# Designing a minibinder against an ASCH domain-containing protein

The target is an ASCH domain-containing protein from Bacillota.

Target sequence: MSPKQFFQQAQAEHVIPNTAELQSSFQFGVEADELAKLILTGKKTATTSQYVQGEDDLPGKKAYDVILDSQDQPVCIIQNDQVSVVNYLDVDEQHAFAEGEGDRTLASWRKAHDEFFTEECKSEGTTFDPATAKVALEKFHLVYPK

Starting binder sequence: MTSLFERNPLFRFLIRLSRRIIRDGFPSSRSYRKRRRIIIYYIFRLRRQQRRRGDDAESDRRLIRLARAFLAFIDRLARRAR

This is the structural model for those sequences.
């Protein structure tokens, strides 16, 4: 089943409005199956991305995304509740907990994202500076399956 | 590619992603960025494993080079889709 067909199935079941559009489909990360499971069990309700003003588009504040497993098959649909841009150093423990990964502490979250964003910037020929970096925070909830 | 790479999670991800791109293209910039993030994370994991194991240099270096070339490829495709 394609992501679009999966989204249309949720619309046919009246879980998502027929007028709604699918924003995108993706795997949440390397551990795609585990991350999808965290969403399905209610442990993961947030995510973080680096944000560069003028270069990055923000995701839709109420947008729908289809989440894929490690085989690129649809698993669930999420809807954003909030999208915000904050300073990286202003990310707090409530957000780290909502991401649902590891021990769900800010310390673990910070360590992992320092490492990941450093590597991401390196691949682009730039340097990650946590003191000036901004991030896009998305809060979302599971919509489908019900 | 050789049997050495066929079980590696990064290599399998790259093959699956290339098939999807050939079939469907990139449906949105968000899909492109999320998949790019996965490749970068795999590179990070390989480097971390190298440090922990005290360096199995050749096969891991070849995989990292392949993954970086693939990043350049998908970046080029994403620019054409604009």
């Amino acid at each position: 089943m394609s992501p679009k067909q999966f989204f249309q199935q949720a619309q046919a079941e009246h879980v998502i409005p027929n007028t709604a559009e699918l924003q995108s489909s993706f795997q949440f990360g390397v551990e795609a199956d585990e991350l999808a499971k965290l969403i399905l069990t209610g442990k993961k309700t947030a995510t973080t991305s680096q944000y560069v003003q003028g270069e990055d588009d923000l995701p839709g504040k109420k947008a729908y995304d289809v989440i894929l497993d490690s085989q690129d098959q649809p698993v669930c649909i999420i809807q954003n509740d909030q999208v915000s841009v904050v300073n990286y150093l202003d990310v707090d423990e409530q957000h780290a907990f909502a991401e649902g990964e590891g021990d769900r502490t800010l310390a673990s979250w910070r360590k992992a994202h320092d490492e990941f964003f450093t590597e991401e910037c390196k691949s682009e020929g730039t340097t990650f500076d946590p003191a000036t970096a901004k991030v896009a925070l998305e809060k979302f909830h599971l919509v489908y399956p019900k | 590619m050789t049997s050495l790479f066929e079980r590696n999670p990064l290599f399998r991800f790259l093959i699956r992603l290339s098939r999807r791109i050939i079939r469907d293209g990139f449906p949105s910039s968000r899909s492109y960025r999320k998949r790019r993030r996965i490749i970068i994370y795999y590179i990070f994991r390989l480097r971390r494993q190298q440090r922990r194991r005290g360096d199995d240099a050749e096969s891991d270096r070849r995989l990292i080079r392949l993954a970086r070339a693939f990043l350049a490829f998908i970046d080029r495709l994403a620019r054409r889709a604009r």

All structures and binding changes described here were computed, and none was measured.

## The third helix and its surroundings

The first design carried Arg33Tyr, in the binder's third helix. Arg33 had formed a salt bridge with target Asp56 and a hydrogen bond to the backbone of target Glu55. Compared with the starting binder, its parent, the design was predicted to preserve affinity. Tyrosine found no lasting partner, while binder Arg20 and Arg68 reached target Asp72 and Glu119. The Arg33 contacts may have been dispensable, or offset by these gains. The parent was kept.

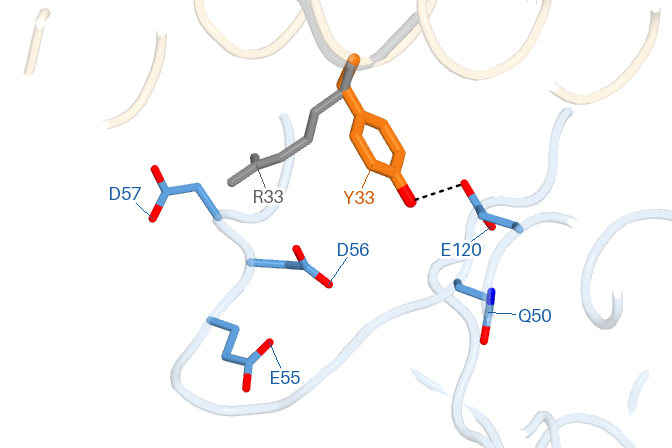
Arg33Tyr near target Glu55 and Asp56, with the old side chain in gray, the new one in orange and target residues in blue. These views use one predicted model apiece and draw its polar contacts as dashes; the discussion ignores those that don't recur across predictions.

The next design paired Arg33Asn with Phe13Asn, in the second helix, where Phe13 had only grazed target Gln27. With these mutations, binding was likely to be poorer. The binder could not be placed reliably, so its contacts were unknown. Since Arg33 had already proved replaceable, one possibility was that polar asparagine at position 13 unsettled the binder's own packing, but neither mutation was tested alone.

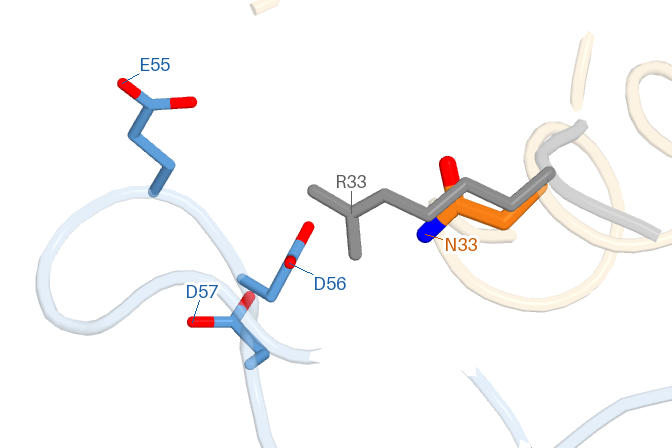
Arg33Asn near target Glu55, Asp56 and Asp57.

Arg37Phe replaced a third-helix arginine that lay against target Phe116. The predicted direction of binding was downward, and no trustworthy complex emerged. Pairing aromatic rings can be favorable, but a rigid ring may not have fitted where a flexible arginine could bend away.

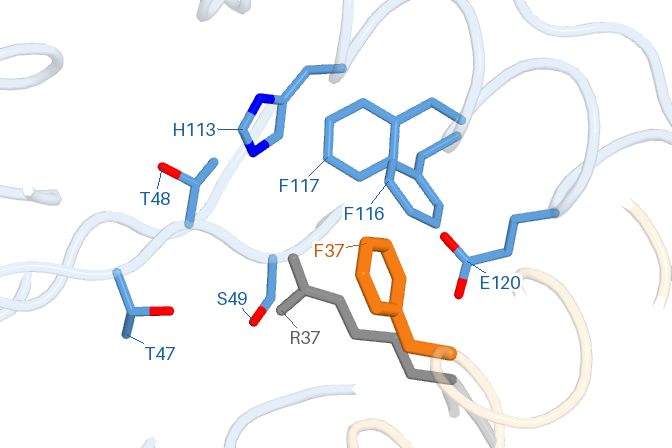
Arg37Phe near target Ser49, Phe116 and Glu120.

Arg37Phe was then combined with Tyr41Thr, one turn along the helix. Tyr41 had rested against both Val30 and Phe116 of the target. This binder was predicted to engage the target less tightly than the parent, again without a dependable placement. Threonine would cover less of that nonpolar surface, but Arg37Phe had been unfavorable alone, so the cost of losing Tyr41 remained unclear.

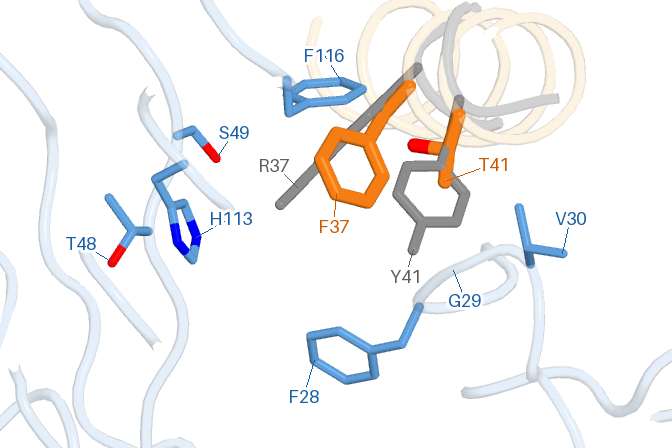
Arg37Phe and Tyr41Thr near target Val30, Ser49 and Phe116.

## The target's strands and nearby acidic residues

Arg30Ala and Arg35Tyr removed two arginines early in the third helix. Arg30 had lain across target Gln23, Ser24 and Phe26 and formed salt bridges with target Asp65 and Glu138, while Arg35 had paired with target Asp72. Relative to the parent, the mutations were predicted to reduce affinity, and the binding geometry was uncertain. Neither replacement can form a salt bridge, so lost charge pairing was a plausible cause.

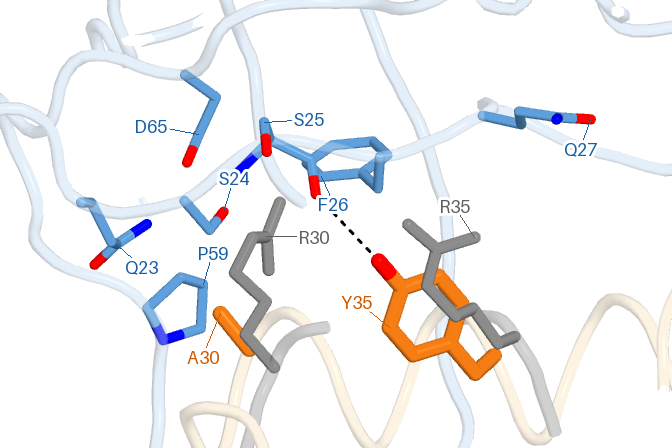
Arg30Ala and Arg35Tyr near target Gln23, Ser24, Phe26 and Asp65.

Arg36Thr changed a binder residue that leaned against Glu124, on a target helix, and formed a salt bridge with it. With threonine there, binding was expected to be poorer. No reliable arrangement was found. Threonine is short, uncharged and less suited to a helix than arginine, and any of these properties could have mattered.

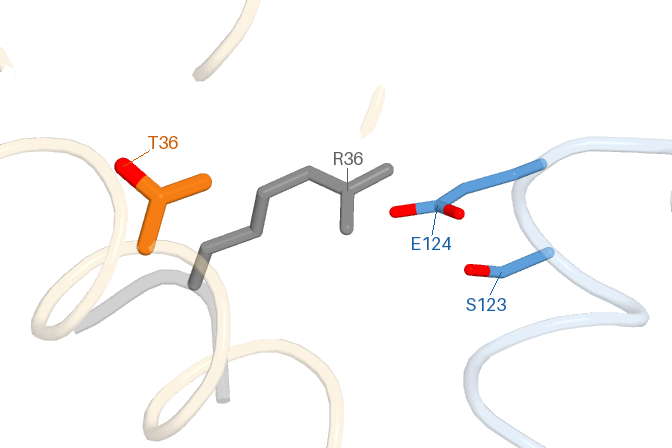
Arg36Thr, laid onto the parent's pose, near target Ser123 and Glu124.

Ser31Lys altered a binder serine that hydrogen-bonded to the backbone of Ser25, in a target strand. Predicted binding moved downward, and the binder's position became uncertain. Lysine may have lost the hydrogen bond while adding positive charge to a stretch already crowded with arginine and lysine. The starting binder remained the parent.

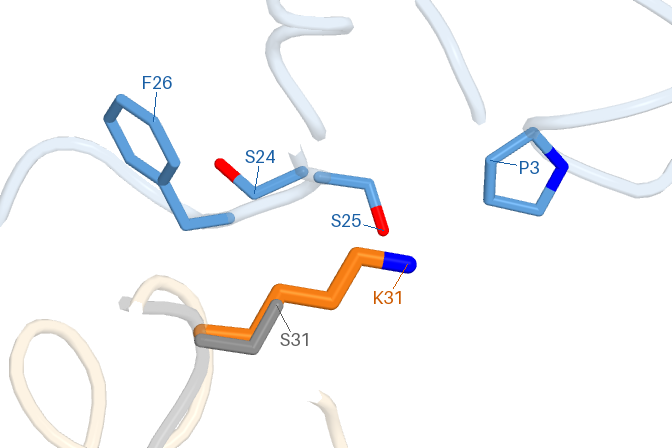
Ser31Lys, laid onto the parent's pose, near target Ser24, Ser25 and Phe26.

Ser31Glu put the opposite charge on the same residue facing target Ser25. The binder bearing it was predicted to engage the target far more tightly than the parent. Binder Glu31 settled against Ser25, and other contacts appeared: binder Phe13 met target Gln27, and binder Arg16 and Arg48 formed salt bridges with target Asp72 and Glu115.

The contrast with lysine suggested that charge mattered more than length. Glutamate near the start of a helix can stabilize it, and here it might also have eased repulsion among the binder's basic residues. This design became the parent.

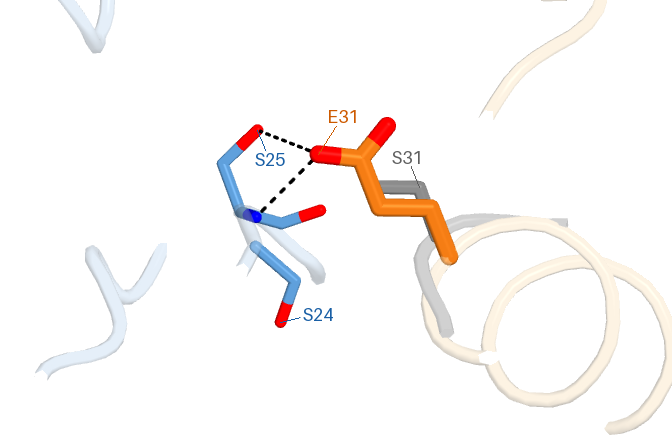
Ser31Glu beside target Ser24 and Ser25.

## Around target Val30, Phe116 and Glu138

Tyr42Phe and Arg45Phe changed two third-helix residues that touched Val30 in a target loop. Arg45 also formed a salt bridge with the target's own Glu31. Compared with the new parent, the pair was predicted to reduce affinity sharply. Phe42 still touched Val30, but Phe45 had no persistent partner, and the bridge from binder Arg16 to target Asp72 disappeared. Losing Arg45 seemed the likelier cause, although the mutations were not separated.

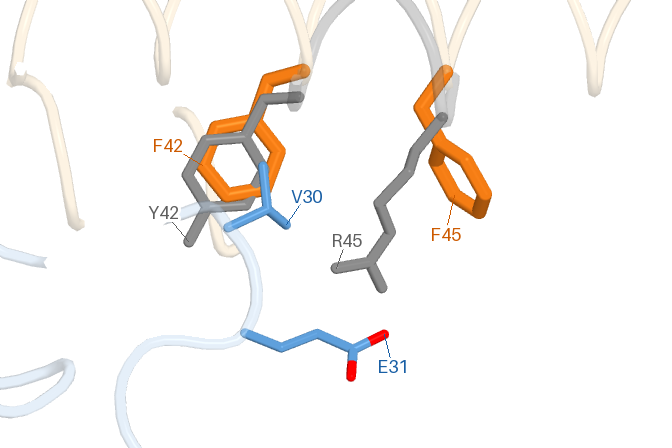
Tyr42Phe and Arg45Phe beside target Val30 and Glu31.

Arg30Ser came with Arg45His. In this parent, Arg30 hydrogen-bonded to target Ser24 as well as pairing with Asp65 and Glu138, and Arg45 paired with target Glu31. With both replaced, binding was likely to be much poorer, and no convincing complex was obtained. Serine is short and histidine is mostly neutral, so the salt bridges at both sites were probably out of reach.

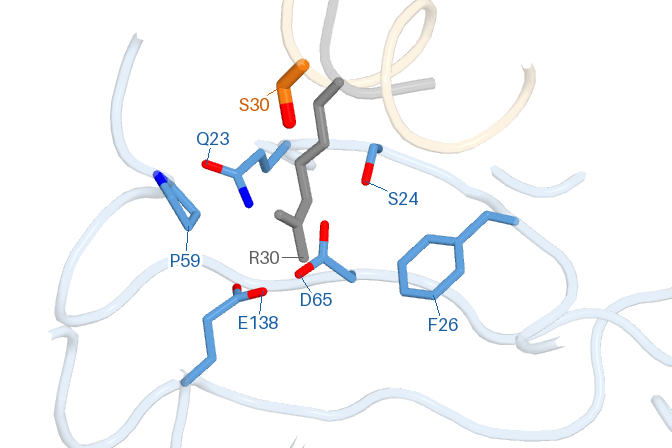
Arg30Ser near target Ser24, Phe26, Asp65 and Glu138.

Arg30Tyr was tried with Arg36Gln. Arg30 held its usual place by target Asp65 and Glu138, while Arg36 bonded to target Ser123 and Glu124. The predicted direction was steeply downward. Tyr30 lay against target Pro59 and hydrogen-bonded to Glu138 but left Asp65 unpaired, and Gln36 only brushed the target helix. Binder Arg33 and Lys34 picked up salt bridges to target Glu120 and Glu138, apparently without compensating. Neutral hydrogen-bonding groups seemed poor substitutes for arginine at one or both sites.

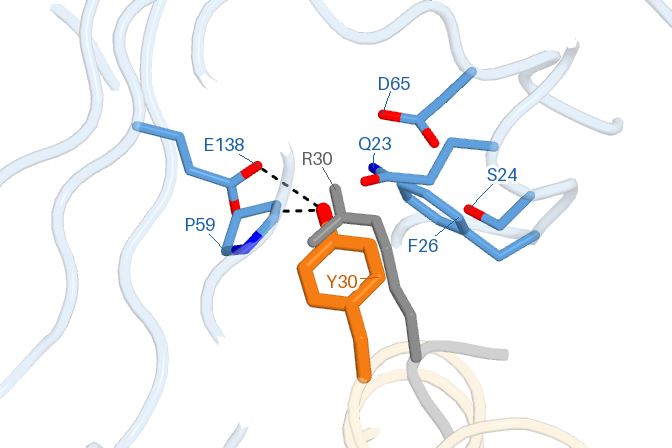
Arg30Tyr near target Pro59, Asp65 and Glu138.

Arg37Ala and Tyr42Leu made two binder side chains smaller. Arg37 had touched target Phe116 and hydrogen-bonded to target Ser49, and Tyr42 had touched target Val30. This binder was predicted to engage the target more tightly than the parent. Ala37 and Leu42 retained the nonpolar contacts, and binder Ile38 gained one with Val30, although binder Phe13 and Arg16 lost some of theirs.

Smaller side chains may have let the helix sit more snugly, which would also fit the earlier result with Phe37. Neither mutation could be credited alone. Both were carried forward, with Ser31Glu, in the new parent.

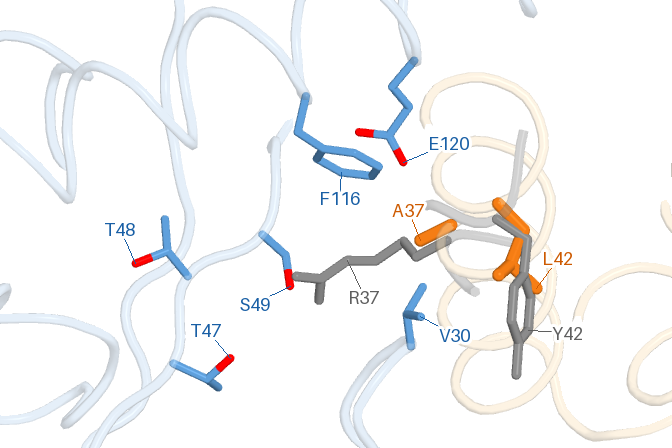
Arg37Ala and Tyr42Leu near target Val30, Ser49 and Phe116.

## Arg30 and the supporting helices

Leu17Ile was combined with Arg30Tyr. Leu17, in the binder's second helix, had no regular contact with the target, whereas Arg30 still bridged to target Asp65 and Glu138. Against the updated parent, the design was predicted to reduce affinity greatly. Ile17 stayed off the target. Tyr30 touched target Gln23, Phe26 and Pro59 and hydrogen-bonded to Glu138, but could not supply the salt bridges. Binder Arg16 and Arg35 also let go of target Gln71 and Asp72. Either mutation might have contributed.

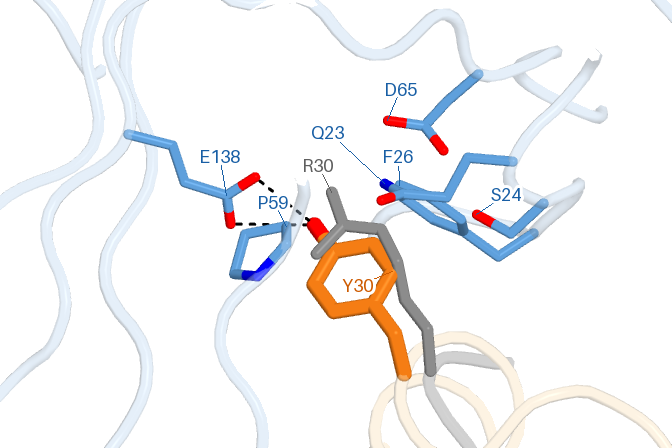
Arg30Tyr near target Gln23, Phe26, Pro59 and Glu138.

Another design paired Arg30Tyr with Leu71Ile, at a fourth-helix residue that likewise had no lasting target contact. With these changes, binding was expected to be much poorer. Ile71 remained away from the target, Tyr30 again traded its salt bridges for a hydrogen bond to target Glu138, and binder Lys34 bonded to target Ser49. Tyr30 had now accompanied a large predicted loss with different partner mutations, which pointed to a need for positive charge there without isolating it.

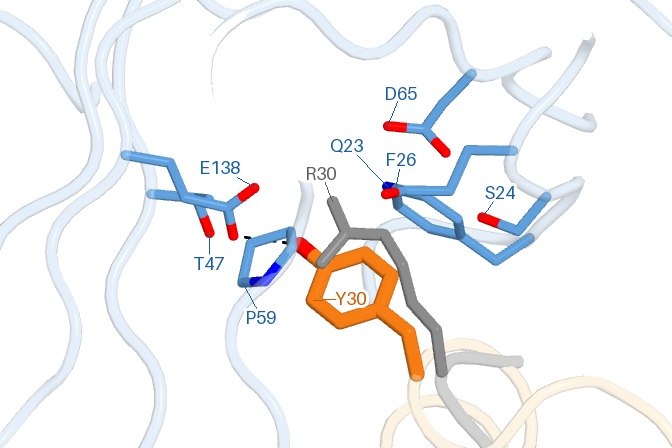
Arg30Tyr near target Phe26, Pro59, Asp65 and Glu138.

Leu17Ile was then made alone, changing only a residue that lacked stable target contacts. Predicted binding went sharply downward. Ile17 made no lasting contact either, but the interface shifted. Binder Arg16, Arg33 and Phe44 lost interactions with target Gln71, Glu124 and Glu119, respectively, while binder Arg20 and Glu31 gained others.

These shifts did not clearly explain so large an effect. Isoleucine branches close to the backbone and may have disturbed the packing of the binder's helices. The result also meant that Tyr30 could not take sole blame in the design containing both mutations.

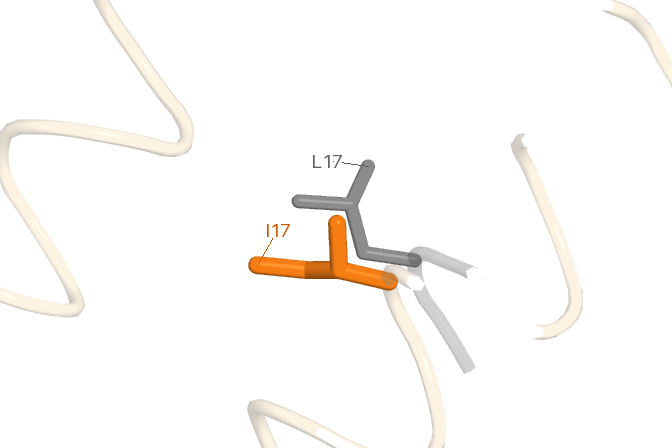
Leu17Ile, with no target residue close enough to be drawn.

## Along the third helix and the target's helical face

Glu31Lys and Arg33Gln changed the binder glutamate lying against target Ser25 and the arginine that now paired with target Asp56 and Glu124. The binder bearing them was predicted to engage the target far less tightly than the parent, and its placement was unreliable. Lysine had already been unfavorable at position 31, while position 33 had tolerated an uncharged residue. The charge reversal was therefore the stronger suspect.

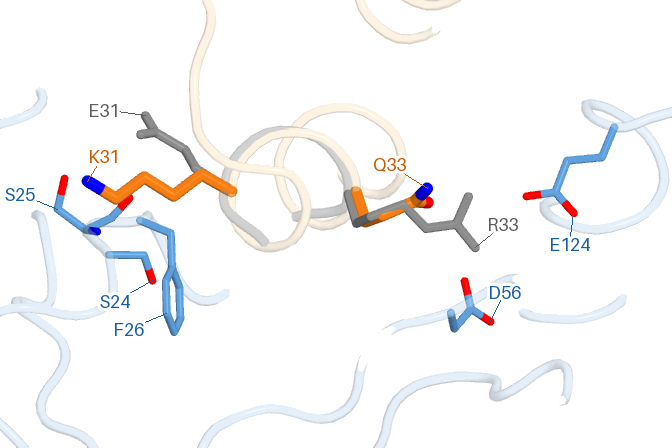
Glu31Lys and Arg33Gln, laid onto the parent's pose, near target Ser25, Asp56 and Glu124.

Ala37Glu and Phe44Ile both faced a target helix, where Ala37 touched Phe116 and Phe44 lay along Glu115 and Glu119. Compared with the parent, they were predicted to reduce affinity. Glu37 still touched Phe116, and Ile44 reached it while keeping the contacts of Phe44. However, binder Arg47 came close to the like-charged target Lys122, and binder Arg16 lost target Gln71. A glutamate facing this acidic surface may have been unwelcome, as may the loss of the ring.

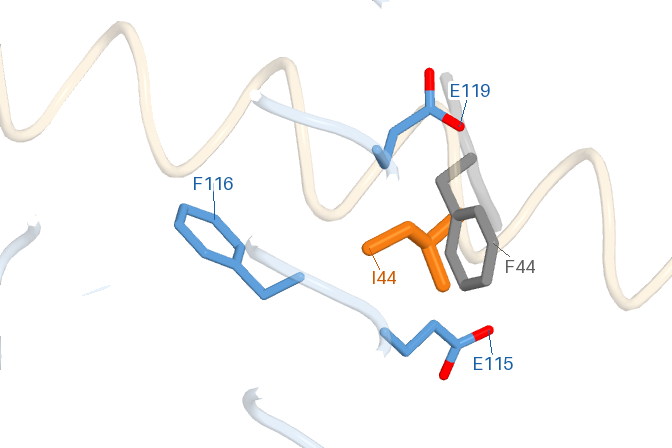
Phe44Ile beside target Glu115, Phe116 and Glu119.

Phe44Leu changed that ring alone, where it covered target Glu115 and Glu119. With leucine there, binding was likely to be poorer. Leu44 kept these neighbors and added target Phe116, but binder Arg16 and Arg30 slipped away from target Gln71 and Phe26. The broad ring may have seated the helix better than either aliphatic replacement, although the local contacts did not show why.

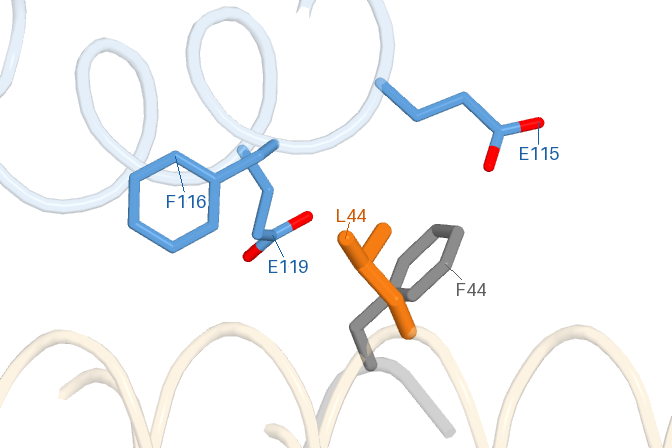
Phe44Leu beside target Glu115, Phe116 and Glu119.

Arg33Lys kept the positive charge at a binder position that bridged to target Asp56 and Glu124. Predicted binding showed no clear movement either way. Lys33 held Asp56 but not Glu124. Together with the tyrosine result, this suggested a tolerant position, and the parent was retained.

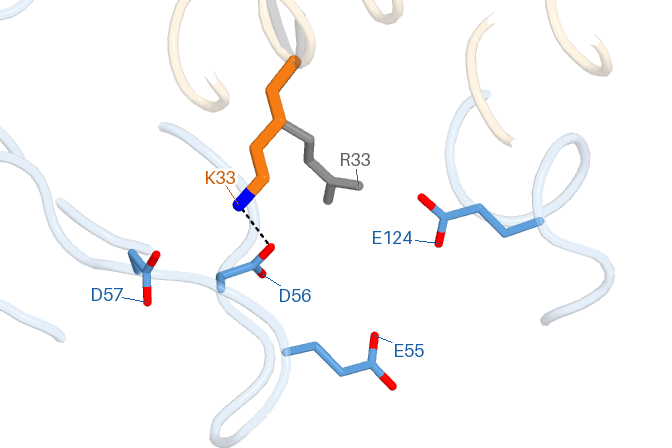
Arg33Lys near target Asp56 and Glu124.

## What this target wants from a binder

The best design carried Ser31Glu, Arg37Ala and Tyr42Leu. Its interface was modelled with confidence, and it was predicted to bind far better than the starting binder.

Final binder sequence: MTSLFERNPLFRFLIRLSRRIIRDGFPSSREYRKRRAIIIYLIFRLRRQQRRRGDDAESDRRLIRLARAFLAFIDRLARRAR

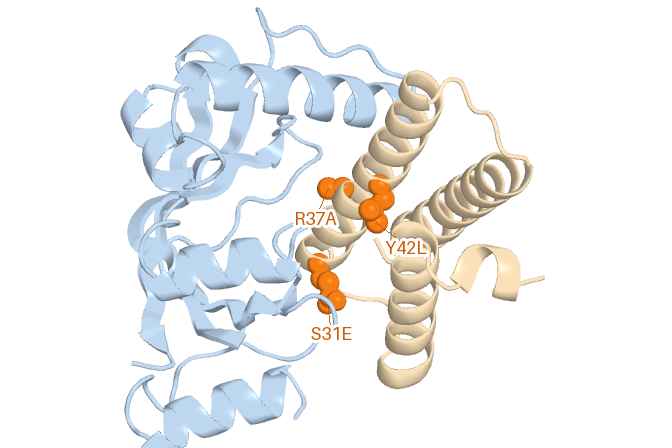
The final complex, with the target in pale blue, the binder in pale orange and the side chains that differ from the start as orange spheres.

The predictions favored an interface carried by the binder's third helix, with a nonpolar middle flanked by positive charges. Binder Ala37, Ile38, Tyr41 and Leu42 covered target Val30 and Phe116, while binder Ile40 and Phe44 lay along the target helix around Glu119. Alanine at 37 and leucine at 42 were favored as a pair, and phenylalanine was preferred at 44.

Around this patch, the predictions favored keeping binder Arg30 for target Asp65 and Glu138, Arg36 for target Glu124, and Arg45 for target Glu31, though only Arg36 was changed alone. Binder Arg35 and Arg48 added salt bridges to target Asp72 and Glu115, and position 33 tolerated tyrosine or lysine. Despite the acidic target surface, binder position 31 favored glutamate, the only single mutation with a large predicted gain.

The predictions argued against lysine at 31, phenylalanine at 37, leucine at 44, and neutral replacements for Arg30, Arg36 and Arg45. They also favored keeping Leu17, where even a conservative change away from the target carried a large predicted cost.